Researcher: The target is the putative pre-16S rRNA nuclease.

Target sequence: MTSVYLAFDYGSKRIGVAVGDSLTCSARPLPALPGADWTAIGRLVAEWRPAALIVGLPLDEDGSEQAITGPARKFAAELQRQLKLPVHQADERYSSRAADDALREARSSGRMQRRVRKGDRDGQAARVILEQWLQENG

Starting minibinder: RKLTKKEKKKLKKEIELFLYIYFSDDPDSPDPPLVDINIRKLAKKFGVSEKIIRRHFEREYKRFKKLMRQ

This is the structural model for those sequences.
């Protein structure tokens, strides 16, 4: 049976969310969360029943930590503690460029039929994180 | 070859999951290249032709659209 995955792009104001599957190794953005809202996260898990959760690890290009890196690690640890699901952290250094490239390609190819709206970058970053993780691990 | 009744039930569930994840109100949803990937991967998984999977996919897609409109 195909497995479902959720990915989170942790941010100080919002958390980007994406859902994807192990068969196609594809993902799509979901509405962002306004923060670590554990009720909303519980609903996502109940709805999608993911096999694992993916959390982006925000690092600078040289591998050094950003101000948000510690909070992102704590979020991943709390996800595992609260939900008892496997949690994997994915290096965002490669995903940010891929997210920009994917948006540019989708617009030029006509594959994305709607223009990207304000705030959609959060969901697209989570989507790219998840798609890369699925391609490497799926 | 032909799918067994058990395999048809499993295939139906796989297509339903794909549609649940990727369907939207967009007239072109799910994205046609993504549908092609789903069909190709399922054909390989079940050991049958893509034509057989596509037939099942189209049946499930029509049913799914009807349910989404209530």
């Amino acid at each position: 049976m195909t497995s479902v995955y959720l990915a989170f792009d942790y941010g100080s104001k919002r958390i980007g969310v994406a859902v994807g599957d192990s068969l196609t190794c594809s993902a799509r953005p979901l509405p962002a969360l306004p923060g670590a809202d554990w009720t909303a996260i519980g609903r996502l898990v109940a709805e999608w029943r993911p096999a694992a959760l993916i959390v982006g690890l925000p690092l600078d290009e040289d591998g050094s930590e950003q101000a948000i890196t510690g909070p992102a690690r704590k979020f991943a640890a709390e996800l595992q503690r609260q939900l008892k699901l496997p949690v994997h952290q994915a290096d965002e250094r490669y995903s940010s460029r891929a997210a920009d490239d994917a948006l540019r390609e989708a617009r030029s190819s006509g594959r994305m039929q709607r223009r990207v709206r304000k705030g959609d970058r959060d969901g697209q970053a989570a989507r790219v994180i998840l798609e890369q993780w699925l391609q490497e691990n799926g | 070859r032909k799918l067994t009744k058990k395999e048809k039930k499993k295939l139906k569930k796989e297509i339903e999951l794909f549609l649940y994840i990727y369907f939207s109100d967009d007239p072109d949803s799910p994205d046609p290249p993504l549908v092609d990937i789903n069909i190709r991967k399922l054909a390989k998984k079940f050991g049958v032709s893509e034509k057989i999977i596509r037939r099942h996919f189209e049946r499930e897609y029509k049913r799914f659209k009807k349910l989404m409109r209530q």

Modeller: None of these binders has been made or assayed, so all structures and binding effects are predictions.

Researcher: What does I37N do in the binder's second helix?

Modeller: It is predicted to bind better and becomes the running best. Isoleucine rests against T24 in a target loop, whereas asparagine hydrogen-bonds to that residue's backbone, and binder N38 now meets T24 too. An amide suits an exposed loop backbone, though the gain could also come from removing isoleucine.

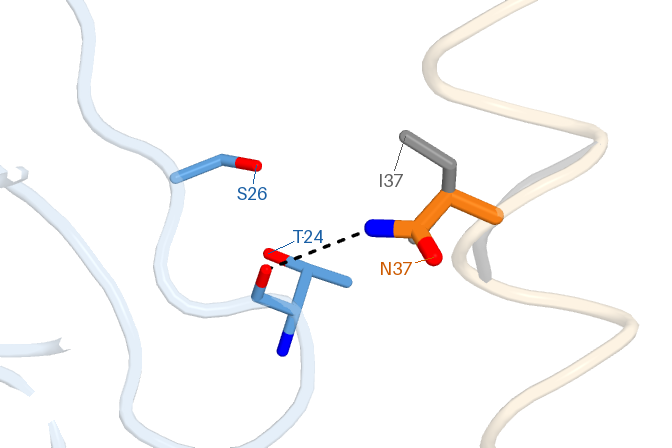
I37N beside target T24 and S26, with the old side chain gray, the new one orange and target residues blue. Dashes in these pictures mark polar contacts in a single prediction; a bond that most other predictions lack is treated as absent in the text.

Researcher: And I21T, in the first helix?

Modeller: That variant scores far below the running best, so I21 stays. Isoleucine lies against target V19 and W48, and its backbone hydrogen-bonds to target R28. With threonine, the binder has no reliable placement. A smaller, more polar side chain probably suits this hydrophobic patch poorly.

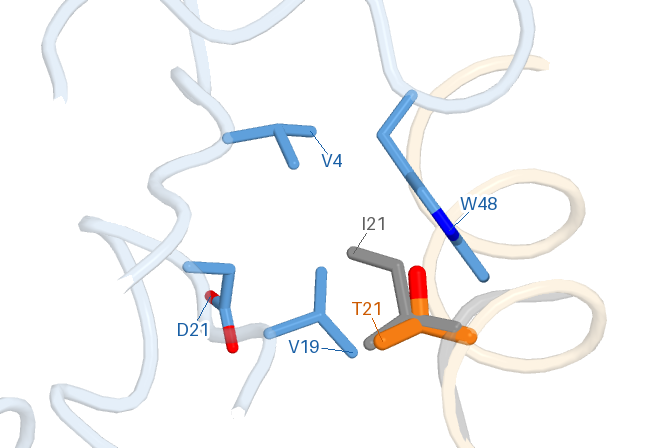
I21T overlaid on the earlier design's pose, with target V4, V19, D21 and W48.

Researcher: What about Y20L next door?

Modeller: It is predicted to bind worse and is dropped. Tyrosine touches E47 and W48 on a target helix and hydrogen-bonds to E47. Leucine keeps only W48, and binder N38 loses target T24. Tyrosine's reach and hydroxyl seem to offer more than hydrophobic bulk alone.

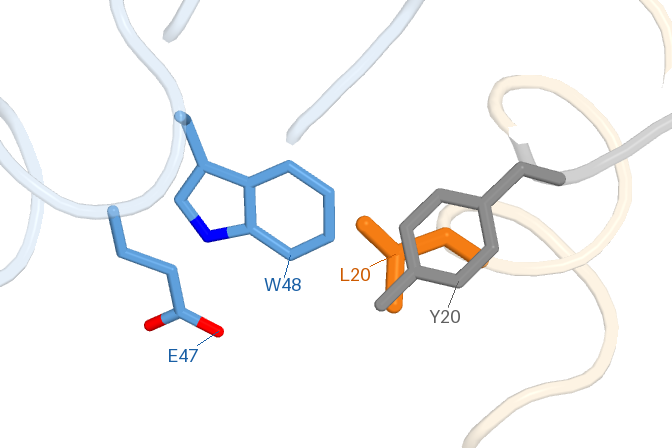
Y20L with target E47 and W48.

Researcher: How does the charge reversal K41E fare in the second helix?

Modeller: Predicted binding is much worse, so lysine remains. It lies along target L23 and hydrogen-bonds to its backbone, while the glutamate variant yields no dependable complex. Glutamate is shorter and cannot donate that bond, and its charge may also be unwelcome here.

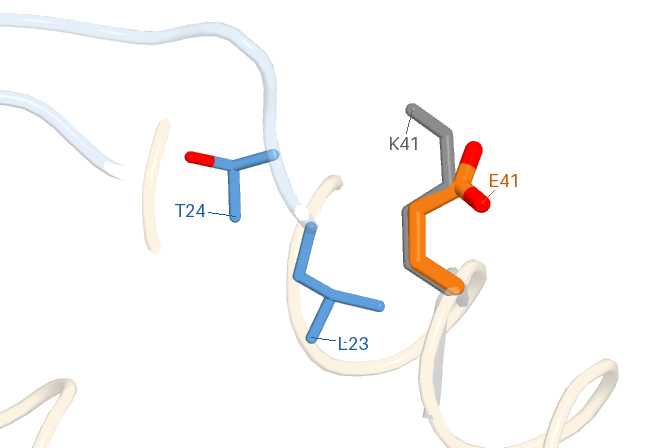
K41E superimposed on the earlier pose, with target L23 and T24.

Researcher: Back in the first helix, what happens with L17N?

Modeller: It scores far below the running best and is discarded. Leucine nestles against target T2 and V4, but with asparagine the binding arrangement is uncertain. Burying an amide costs its bonds to water, which this spot probably cannot repay.

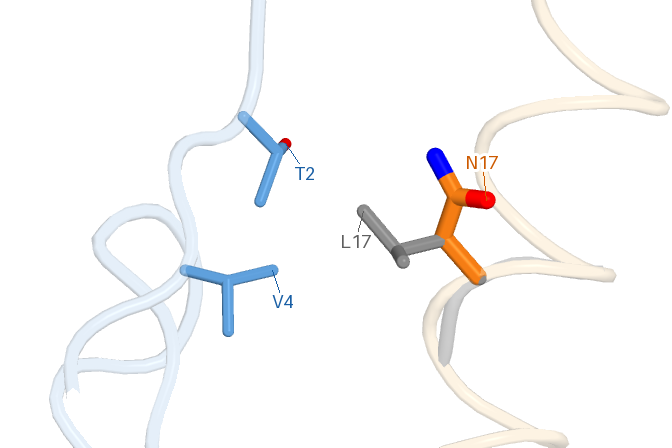
L17N laid onto the earlier pose, with target T2 and V4.

Researcher: And L17I at the same position?

Modeller: This variant is predicted to bind worse, so leucine stays. Isoleucine only grazes target T2 and V4, where leucine sits snugly. Both are hydrophobic, but isoleucine branches closer to the backbone, suggesting that shape matters too.

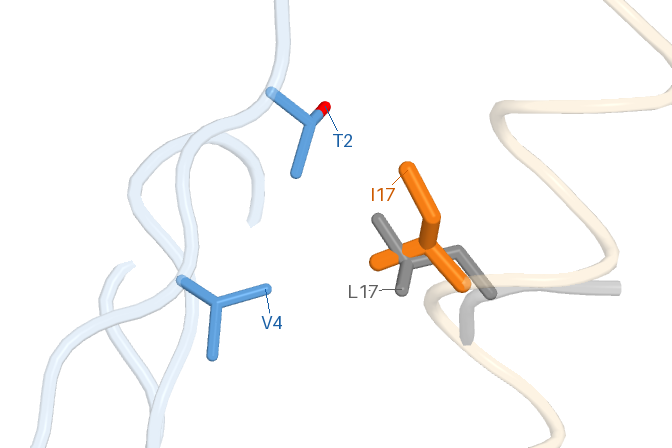
L17I with target T2 and V4.

Researcher: What does S24K do in the loop after that helix?

Modeller: It scores above the running best and is carried forward with I37N. Serine hardly reaches target R28. Lysine forms a salt bridge with target E47 and lies against target W48. These additions apparently outweigh bringing a positive charge near R28.

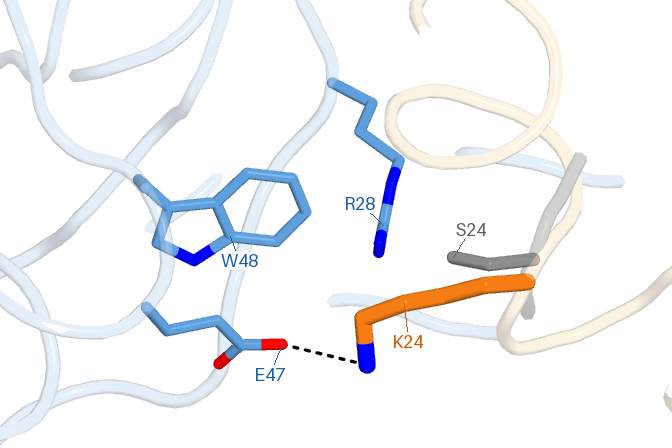
S24K with target R28, E47 and W48.

Researcher: Returning to the second helix, what about N37L?

Modeller: It scores about level, and asparagine is retained. Leucine trades the hydrogen bond to target T24's backbone for packing on that residue. Binder N38 also loses T24, and binder K41 loses its bond to target L23's backbone, so neither hydrogen bond looks essential. Perhaps the original isoleucine's branching simply fits this helical site less well than either replacement.

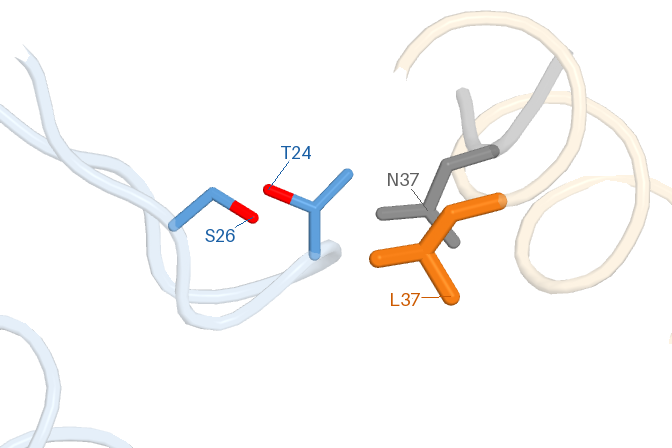
N37L with target T24 and S26.

Researcher: And K45V, farther along that helix?

Modeller: Predicted binding is essentially unchanged, and the substitution is not kept. Lysine brushes target M1 and T2, while valine brushes target L23. There seems little to gain or lose at this fringe.

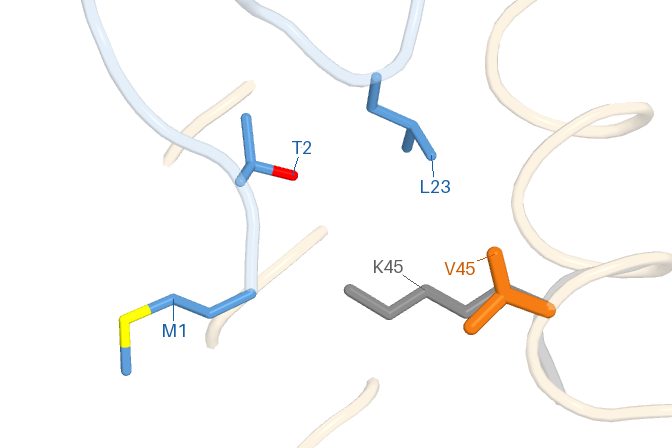
K45V with target M1, T2 and L23.

Researcher: How does I21T fare now that the binder carries K24?

Modeller: It is again predicted to bind far worse, and isoleucine stays. This time threonine keeps the contacts with target V19 and W48 and the backbone bond to target R28, although binder Y20 stops packing against target E47. Those contacts hardly explain so large a drop, but poorer hydrophobic burial would fit both results.

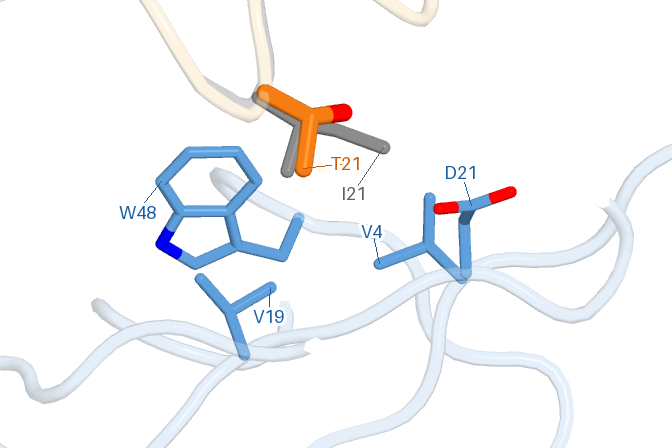
I21T with target V4, V19, D21 and W48.

Researcher: What comes of N38A in the second helix?

Modeller: It scores on a par with the running best, which stands. Asparagine rests on target T24, whereas alanine only skims target L23 and T24. Binder Y22 also loses its bond to target D21's backbone. Both lost contacts appear dispensable.

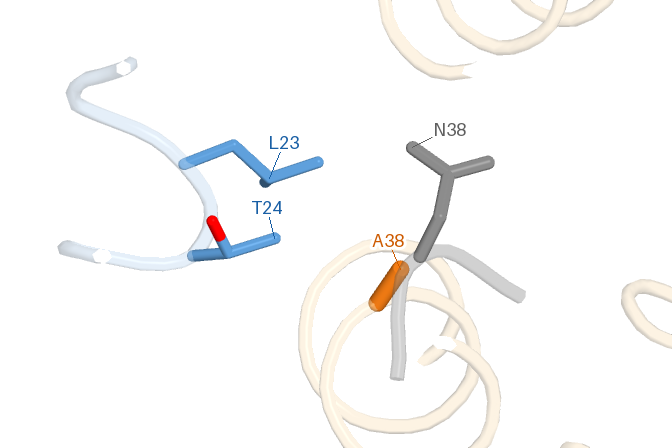
N38A with target L23 and T24.

Researcher: And E58D, in the third helix?

Modeller: The variant is predicted to bind about equally well and is set aside. Neither side chain has a lasting contact with the target, so shortening it while preserving the charge probably goes unnoticed at the interface.

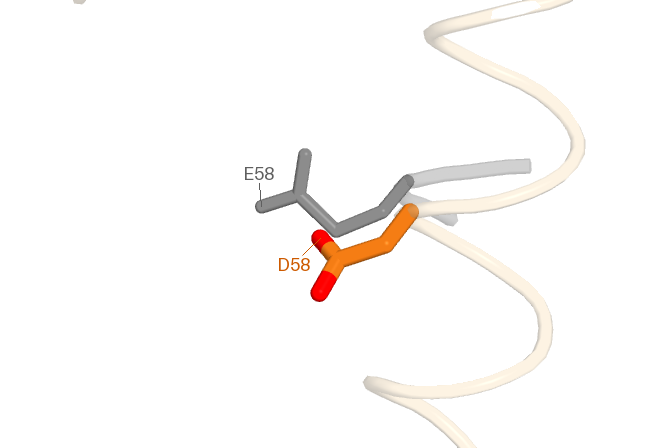
E58D, with no target residue near enough to draw.

Researcher: What about F18Q in the first helix?

Modeller: It scores far below the running best, so phenylalanine remains. The ring leans on target T24, while glutamine hydrogen-bonds to target D21 and touches target L23. Binder I21 gains contact with D21 and binder Y22 bonds to T24, but binder K41 loses its bond to L23's backbone. The new contacts apparently cannot replace a broad, nonpolar ring.

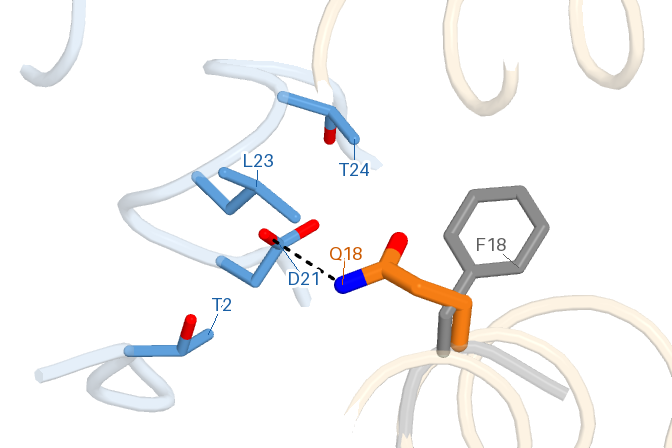
F18Q with target T2, D21, L23 and T24.

Researcher: What does D36N do in the second helix?

Modeller: It scores about the same and is not adopted. Neither aspartate nor asparagine engages the target consistently, which likely explains why this charge matters little.

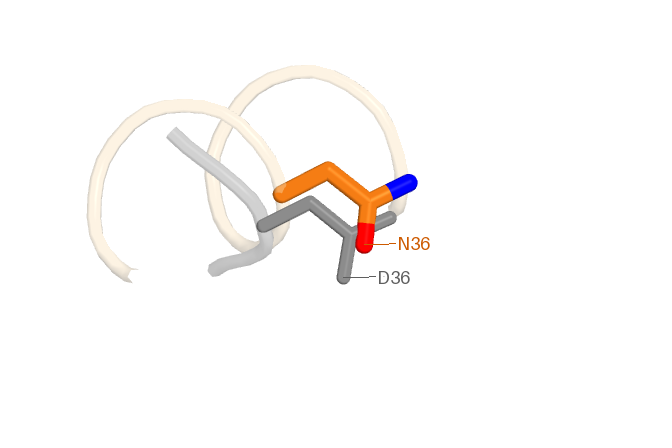
D36N, with no target residue within drawing range.

Researcher: And K45Q in the same helix?

Modeller: Predicted binding holds steady, and lysine stays. Glancing contacts with target M1 and T2 give way to equally faint ones with target M1 and L23. Together with the valine result, this suggests a tolerant position.

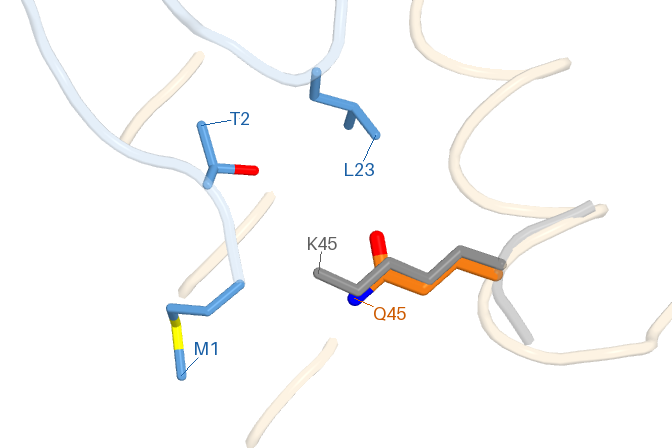
K45Q with target M1, T2 and L23.

Researcher: How about D25N, in the loop after the first helix?

Modeller: That substitution is predicted to bind much worse and is rejected. Aspartate forms a salt bridge with R28 on a target strand, and the asparagine variant cannot be placed with confidence. Since the two side chains are similar in size, the lost negative charge is the likely cause.

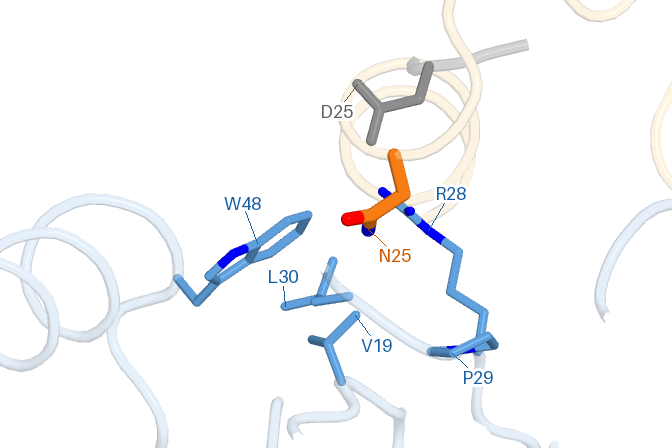
D25N overlaid on the earlier pose, with target V19, R28, P29, L30 and W48.

Researcher: What happens with Y22R in the first helix?

Modeller: It scores far below the running best, so tyrosine is kept. Tyrosine covers target D21, S26, A27 and R28, hydrogen-bonding to D21's side chain and the backbones of D21 and S26. Arginine retains the S26 contacts, makes a salt bridge with D21 and bonds to target T24, but gives up the remaining packing. Binder I21 also loses target V19, while binder K24 is no longer near R28. The ring's fit against these strands seems worth more than the improved charge pairing.

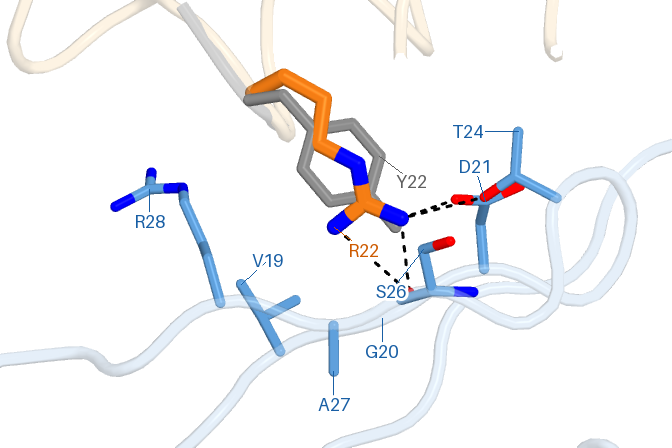
Y22R with target V19, G20, D21, T24, S26, A27 and R28.

Researcher: Which design is best overall?

Modeller: The I37N/S24K variant, which is predicted to bind far better than the starting design.

Final sequence: RKLTKKEKKKLKKEIELFLYIYFKDDPDSPDPPLVDNNIRKLAKKFGVSEKIIRRHFEREYKRFKKLMRQ

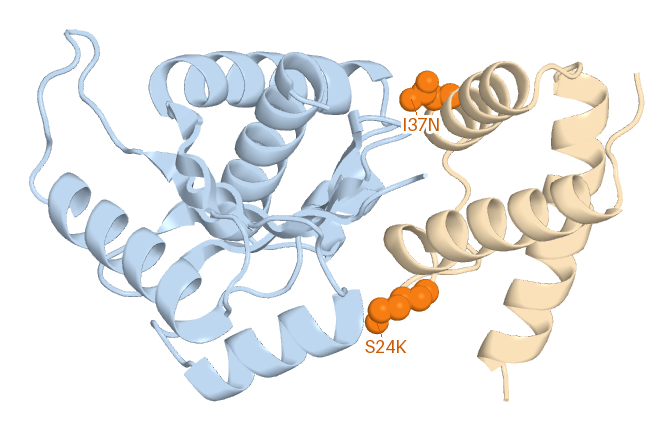
The whole final complex, with the target pale blue, the binder pale orange and the I37N/S24K side chains as orange spheres.

Researcher: What does this target want from a binder?

Modeller: The predictions favor a first helix with closely fitting hydrophobic and aromatic side chains. Binder L17 meets target T2 and V4, F18 meets target T24, and I21 covers target V19 and W48. Binder tyrosines combine packing with hydrogen bonds, Y20 at target E47 and Y22 at target D21 and S26.

In the following loop, they favor complementary charges, with binder K24 facing target E47 and binder D25 facing target R28. Binder D31 also pairs with target R114 and R115, though no variant probes its contribution. On the second helix, they favor lysine over glutamate at 41, beside target L23, and asparagine or leucine at 37, beside target T24. Binder positions 36, 38, 45 and 58 tolerate the substitutions tried.

The changes to avoid, by these predictions, are polar replacements at binder 17, 18 and 21, altered branching at 17, loss of either tyrosine ring, neutralizing D25 and reversing K41's charge. An extra hydrogen bond or salt bridge is not expected to make up for losing a well-fitted ring.